Nanobody variants against a Helicobacter pylori beta-lactamase

The starting design was a 123-residue nanobody that sat with all three CDR loops against a largely helical face of Helicobacter pylori beta-lactamase. All structures and binding effects were computed, not measured.

Target sequence, possibly a single domain: MASQTPKELVDLGMLSYGKQDFSKARKYFERACNLNYGGGCGALGDLYDDGKGVEKNLTKAAYLYSKACELKESFGCGALAVLYINGQGVEKNLTKADQYISKACKLGDQEACEVLKEK

Starting nanobody: EVQLLESGGGEVQPGGSLRLSCAASDFTFSLASLSWYRQAPGKQREWVSVINGYGRIKYAESVKGRFTISRDNAKNTLYLQMSSLRAEDTAVYYCAKFPFGSGNYEELSVDYWGQGTLVTVKP

Folding the sequences together gives this model.
């Protein structure tokens, strides 16, 4: 059994995703996320957000985006902020959304930084 | 494959109103930056408005106060409510998608385009 890094698992997941094999993509992203790789958690969150390879579940997407954000993945912070803005899978909360936008900005999300400037 | 499909175009008298819709599929709609562009006959395509995943909205100066962009993330649909329409608003209107996190709205940064819907404001 070949040893695979979390990044390699996400790369394999993305390849499977491109072939529309969402069940296989999910398994790769789950393995990466279980290894505490934020990119894997974020990608898995997207599958639950869209209902690809799994039943759509915004509560689980929010949890996975939160885990990605804790793991310093700016995408996770930004995606979670969007869920709080819209009340999707979480109760709408613009104060929490602003906090996650700030984290996304600090992690390099330039669009999040622009949103903060307009306040 | 990403799909963007515009509808709601038609003929309208000056001062009238129309609502354009853009039905989207095969991407995470709530995260996308989405915009409207338009192209009048014989002219360059021009940006009209944008809404990003965070809810930041910007408008071209020529449409401010008359057009309202919005999105319905439950229906994966982008809208453009147009009012106080003028002859110069006659154009094919396009829905456009940018990658999440894009900070510019230049035409060259568009990921995917819709097919367009024609709006004609009668003279």
């Amino acid at each position: 059994m070949a040893s695979q890094t979390p990044k390699e698992l996400v790369d394999l997941g993305m390849l499977s995703y491109g072939k529309q094999d969402f069940s296989k993509a999910r398994k790769y992203f789950e393995r990466a996320c279980n290894l505490n790789y934020g990119g894997g958690c974020g990608a898995l969150g997207d599958l639950y957000d869209d209902g690809k390879g799994v039943e759509k579940n915004l509560t689980k997407a929010a949890y996975l985006y939160s885990k990605a954000c804790e793991l310093k993945e700016s995408f996770g912070c930004g995606a979670l902020a969007v869920l709080y803005i819209n009340g999707q899978g979480v109760e709408k909360n613009l104060t929490k959304a602003d906090q996650y936008i700030s984290k996304a900005c600090k992690l390099g999300d330039q669009e999040a930084c622009e949103v903060l400037k307009e306040k | 494959e990403v799909q963007l499909l515009e509808s709601g175009g038609g003929e309208v008298q000056p001062g009238g109103s129309l609502r354009l819709s853009c039905a989207a599929s095969d991407f995470t709609f709530s995260l996308a930056s989405l915009s409207w562009y338009r192209q009048a006959p014989g002219k360059q395509r021009e940006w009209v408005s944008v809404i990003n995943g965070y809810g930041r909205i910007k408008y071209a100066e020529s449409v401010k106060g008359r057009f309202t962009i919005s999105r319905d993330n439950a229906k994966n649909t982008l809208y453009l409510q147009m009012s106080s329409l003028r002859a110069e608003d006659t154009a094919v209107y396009y829905c456009a998608k940018f990658p999440f996190g894009s900070g510019n709205y230049e035409e060259l940064s568009v990921d995917y385009w819709g097919q367009g819907t024609l709006v004609t404001v009668k003279p």

Numbering is sequential along each chain, not by an antibody scheme. In CDR1, T28 hydrogen-bonded to target D50, and L31 lay against target F75, A79 and V82. In CDR2, Y54 nestled among mostly nonpolar residues, while N52 and R56 met target glutamates. CDR3's F100 covered target F75 and G78, and framework N73 hydrogen-bonded to target N86. Each trial made swaps in the template, meaning the best nanobody so far.

The first trial evaluated Y54R in CDR2, and this binder was predicted to bind far more weakly than the template. The tyrosine had contacted target residues including V82, I101, A112 and V115, and hydrogen-bonded to D109. The variant could not be placed reliably, plausibly because arginine brought a charge into a mostly nonpolar pocket.

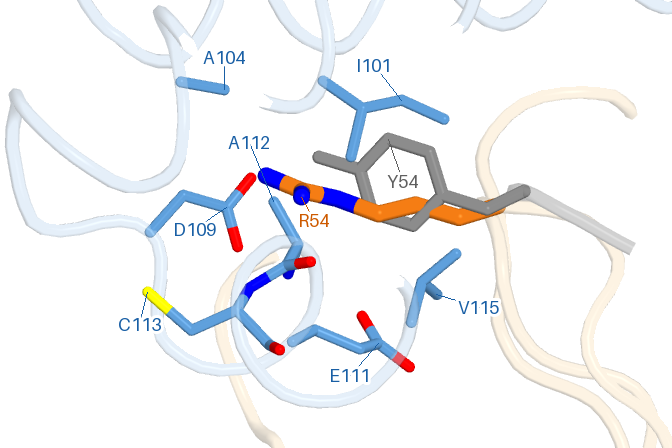
Y54R laid onto the template's pose, with the old side chain gray, the new one orange, and target residues including I101, D109 and V115 blue. Each close-up shows one of several predicted models, with close polar atoms joined by dashes; a bond that most other predictions lack is treated as absent in the text.

Predicted binding deteriorated after G101K in CDR3. The glycine had made no consistent target contact, and the variant's position was uncertain, so contacts did not explain the loss. The loop may have needed glycine's small size or flexibility.

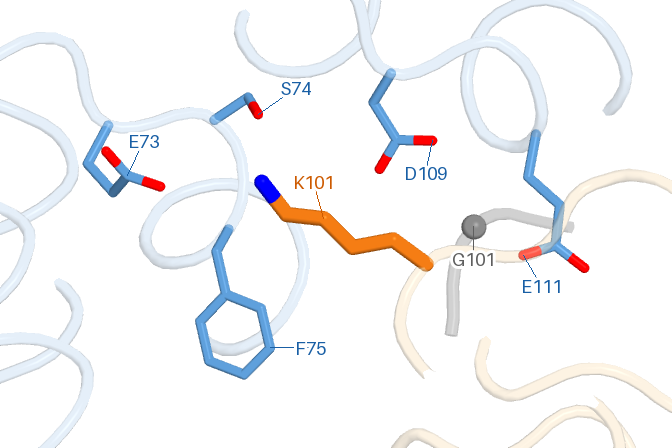
G101K laid onto the template's pose, near target F75, D109 and E111.

The paired CDR2 swaps N52D and R56N seemed to hurt modelled binding badly. Binder N52 had hydrogen-bonded to target E111, and R56 had formed a salt bridge with target E118. No dependable complex emerged. Adding a negative charge and removing a positive one probably suited this acidic helix poorly, though neither effect was isolated.

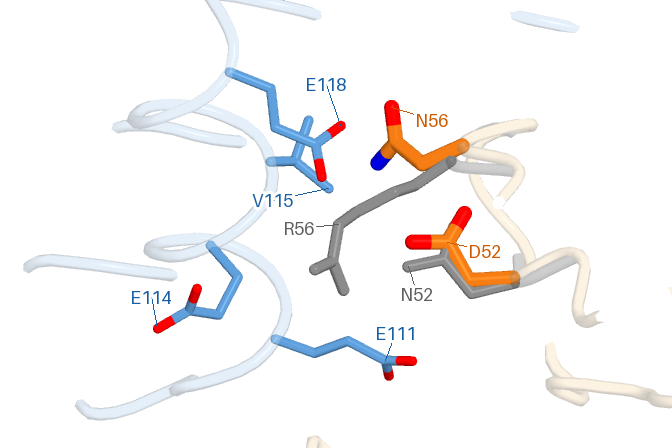
N52D and R56N laid onto the template's pose, beside target E111, E114, V115 and E118.

All told, the variant with F27Y in CDR1 and G53L in CDR2 was predicted to bind more weakly. The original residues had only grazed target D50 and V82, respectively. With the new arrangement unresolved, neither swap could be singled out.

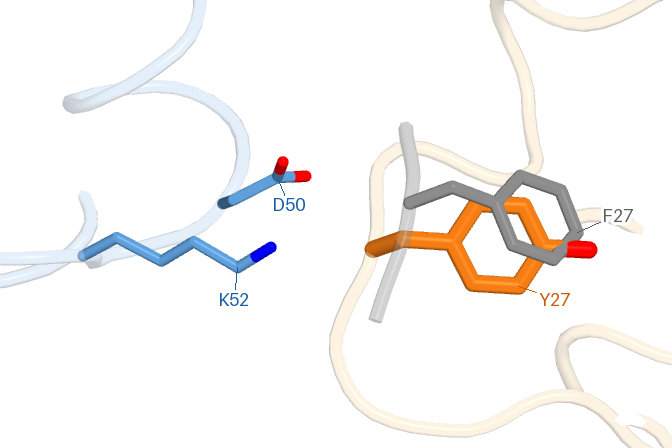
F27Y beside target D50 and K52.

When S30H was applied in CDR1, binding was expected to strengthen greatly, and this variant became the template. Serine had scarcely reached target D49, V82 and Q88. Histidine hydrogen-bonded to D49 and rested against the other two, suggesting that its larger polar ring filled a gap. Binder T28 also switched its hydrogen bond from target D50 to D46.

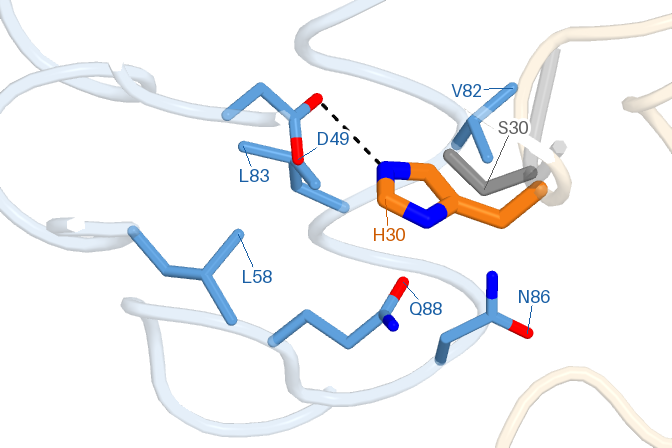
S30H among target D49, V82, N86 and Q88.

The next trial evaluated F27D in CDR1, giving much weaker predicted binding than the template. Phenylalanine had only brushed target D50, and the variant had no trustworthy placement. Repulsion between aspartates was possible, but so was the loss of a ring that supported the loop.

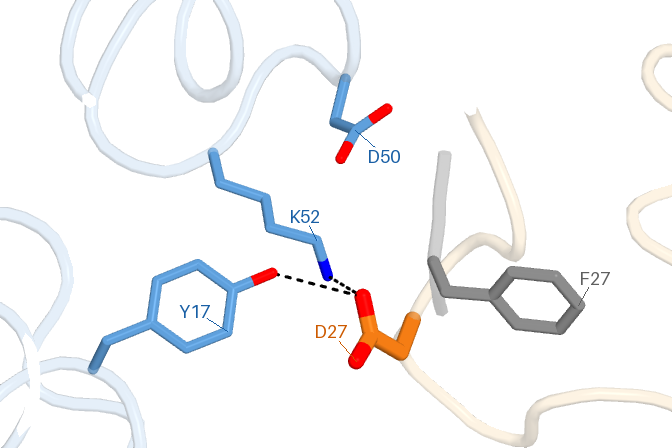
F27D near target Y17, D50 and K52.

Modelled binding deteriorated after F100M in CDR3. Both side chains lay against target F75, so the contacts did not distinguish them. A flat aromatic ring may have matched that phenylalanine better than flexible methionine did.

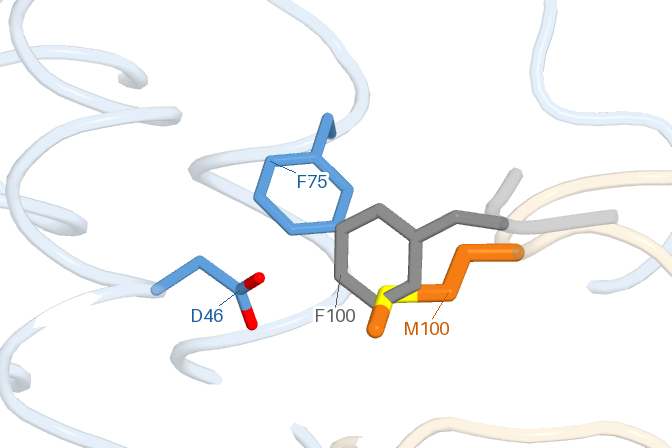
F100M beside target D46 and F75.

Combining G53W and R56N in CDR2 seemed to hurt predicted binding severely. Glycine had lightly touched target V82, while arginine had formed salt bridges with target E114 and E118. The variant's placement was unclear. Crowding by tryptophan, lost charge pairing or both could have been responsible.

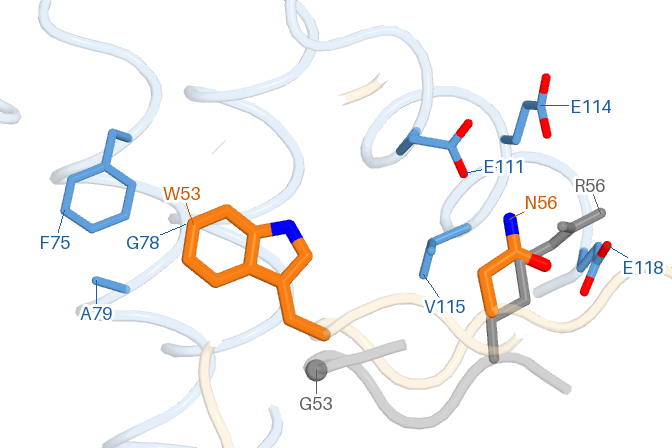
G53W and R56N with target F75, G78, A79, E114 and E118.

Overall, the variant with F27R in CDR1 and Y105T in CDR3 was computed to bind far more weakly. Binder F27 had hardly met target D50, whereas Y105 had leaned on target E111 and hydrogen-bonded to it. Threonine may have been too short to do likewise, but there was no reliable structure, and the swaps were not separated.

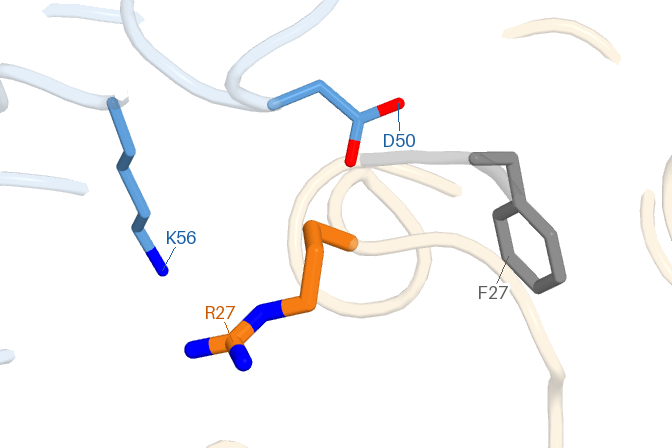
F27R laid onto the template's pose, near target D50 and K56.

With N52T in CDR2 and L108D in CDR3, binding was expected to strengthen, and both swaps entered the template. Binder N52 had by then only skimmed target E111 and V115, whereas threonine sat against E111 and hydrogen-bonded to it. Binder R56 gained a salt bridge to E111, and binder G101 gained backbone-to-backbone hydrogen bonds with target Q110 and E111. Binder H30 lost its contact with target V82, and binder S33 its hydrogen bond to E111. Position 108 had no lasting target contact before or after, but an indirect contribution remained possible, so the credit belonged to the pair.

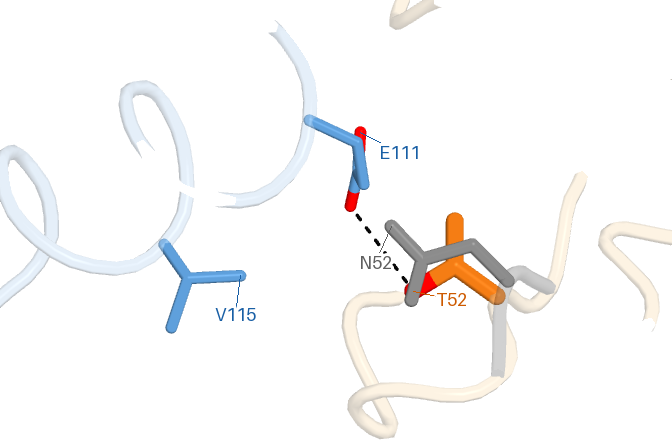
N52T beside target E111 and V115.

D26G in CDR1 was evaluated with R56H in CDR2, and this binder was predicted to bind more weakly than the template. Position 26 stayed at the fringe, near target K52. Histidine kept only the contact with target V115, losing arginine's salt bridges to E111 and E118, and binder T52 lost its hydrogen bond to E111, although binder S33 regained one. A shorter, mostly neutral side chain probably served the glutamates less well, but D26G may also have mattered.

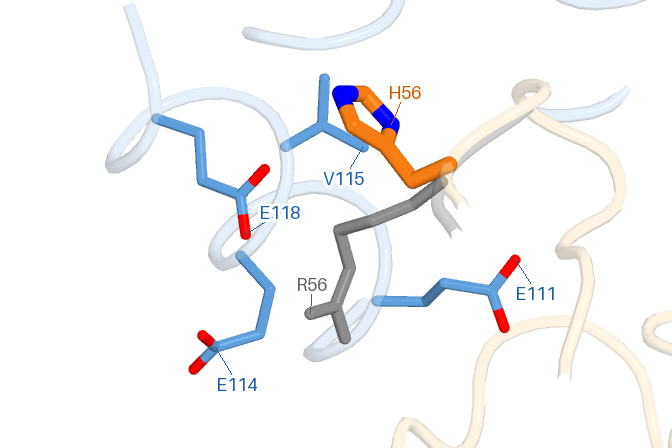
R56H with target E111, E114, V115 and E118.

Computed binding deteriorated sharply after E106G in CDR3. Neither residue held a steady contact with the target, leaving the result unexplained by the interface. Glycine may have loosened the loop carrying binder F100, G101 and Y105.

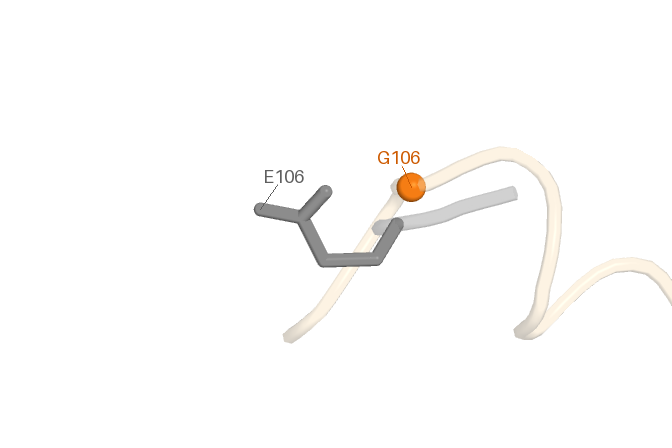
E106G, with no target residue close enough to draw.

The F27K swap in CDR1 seemed to hurt greatly in the prediction. Phenylalanine had made only glancing contact with target D50, and the variant could not be positioned with confidence. Since both charges had now fared badly here, a role for the ring in shaping CDR1 looked likelier than simple repulsion.

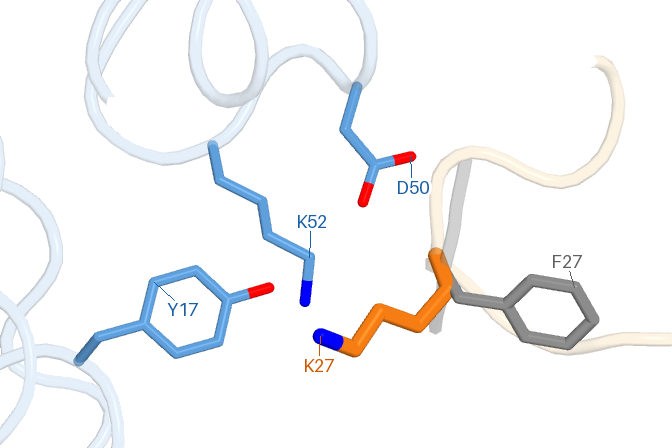
F27K near target Y17, D50 and K52.

All told, the variant with L31K in CDR1 and F100L in CDR3 was predicted to bind far more weakly. Together, the original residues had covered target F75, G78, A79 and V82. No convincing complex resulted. Placing a charge on this hydrophobic patch and removing an aromatic ring could each have been costly.

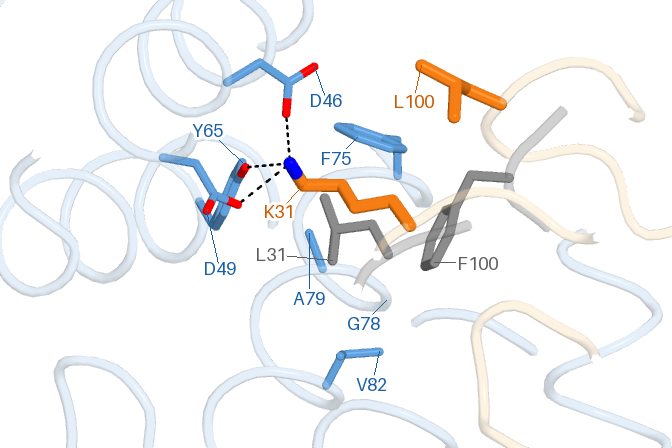
L31K and F100L with target F75, G78, A79 and V82.

When F27N and T28R were applied in CDR1, binding was expected to weaken greatly. Asparagine settled against target D50, and arginine replaced threonine's hydrogen bond to target D46 with a salt bridge. However, binder L31 lost target F75, and binder G101 lost its backbone bond to target E111. The attractive local contacts may have come at the expense of the wider fit.

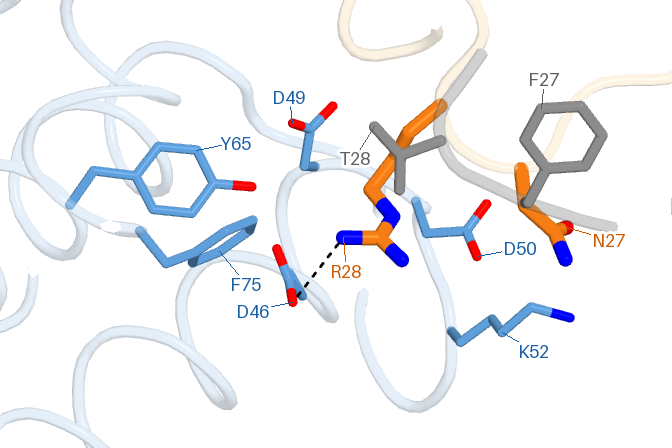
F27N and T28R beside target D46, D49, D50 and K52.

Another trial evaluated Y54W in CDR2, and modelled binding was far weaker than the template's. Tyrosine had filled the pocket lined by target A81, V82, I85, I101, A112 and V115 while hydrogen-bonding to D109. The variant's binding geometry remained uncertain. Tryptophan was perhaps too broad, and it lacked tyrosine's hydroxyl.

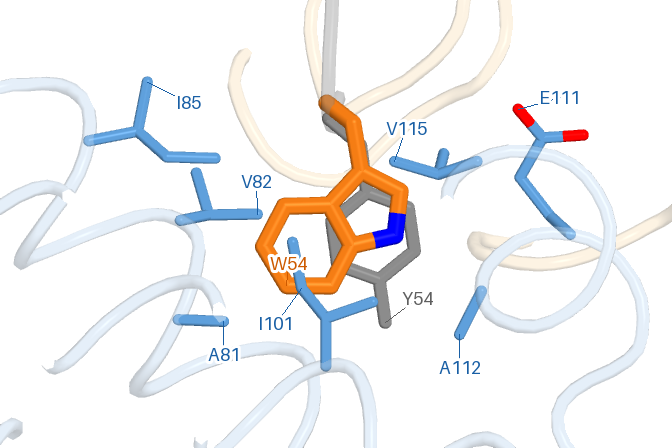
Y54W laid onto the template's pose, among target V82, I85, I101 and V115.

Predicted binding improved after G53A in CDR2, and the swap joined the template. Like glycine, alanine only brushed target V82, but binder H30 regained contact with V82 and added a hydrogen bond to target Q88. A methyl group may have steadied the loop where leucine and tryptophan, both tried alongside other swaps, were possibly too bulky.

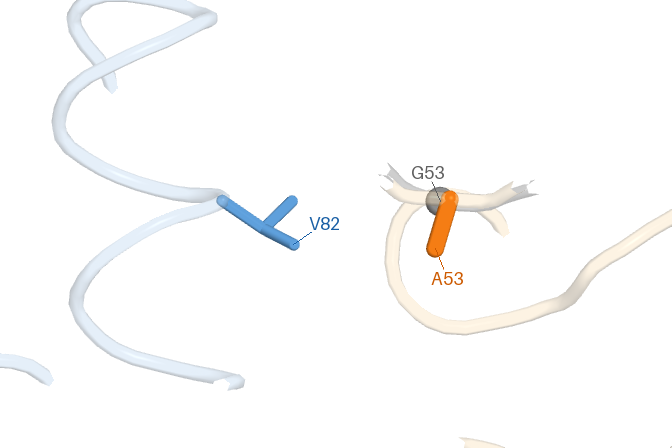
G53A beside target V82.

The L31I swap in CDR1 seemed to hurt computed binding severely. Isoleucine kept leucine's contacts with target F75, A79 and V82. However, binder H30 lost its V82 contact and Q88 hydrogen bond while picking up target L83, and binder T28 lost target D50. Branching nearer the backbone may have displaced these neighbours.

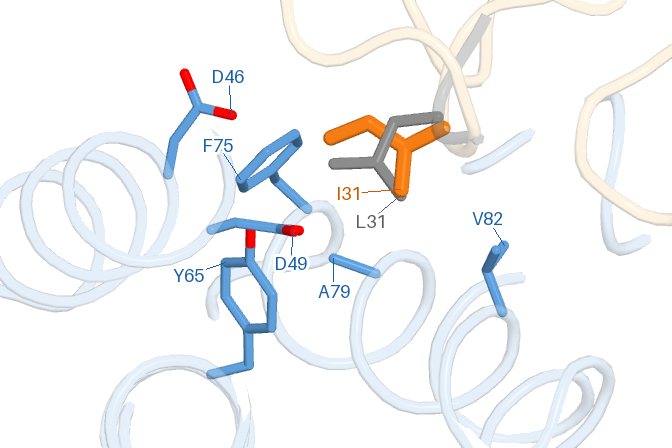
L31I with target D49, F75, A79 and V82.

The best design overall carried S30H, N52T, G53A and L108D. It had a confidently modelled interface and was predicted to bind far more strongly than the start.

Final nanobody: EVQLLESGGGEVQPGGSLRLSCAASDFTFHLASLSWYRQAPGKQREWVSVITAYGRIKYAESVKGRFTISRDNAKNTLYLQMSSLRAEDTAVYYCAKFPFGSGNYEEDSVDYWGQGTLVTVKP

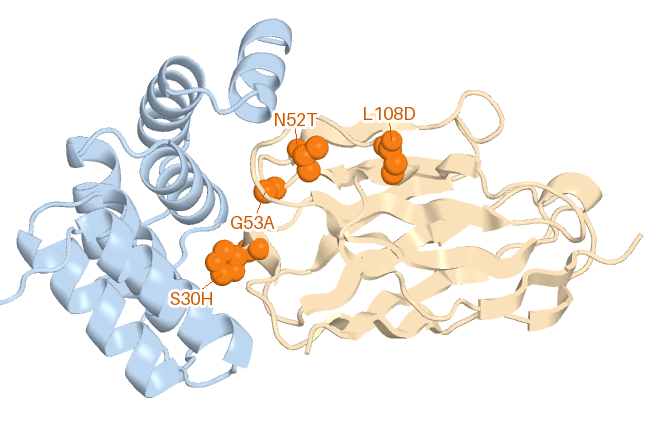
The final complex, with the target pale blue, the binder pale orange and side chains that differ from the start as orange spheres.

The predictions favored a closely fitted hydrophobic centre: binder Y54 in the pocket around target I101, and binder L31 and F100 over target F75 and V82. Around it they favored hydrogen-bonding side chains, with binder T28 meeting target D46 and binder H30 reaching target D49 and Q88. The target's acidic helix, bearing E111, E114 and E118, was best served by the binder's long, positive R56 and the hydroxyl-bearing T52 and Y105, with the backbone of G101 close by. The predictions also favored a small alanine at binder position 53, and keeping F27 and E106 despite their scant direct contact. They argued against charges in the hydrophobic centre or at position 27, and against assuming that similar side chains, as in L31I or Y54W, were interchangeable.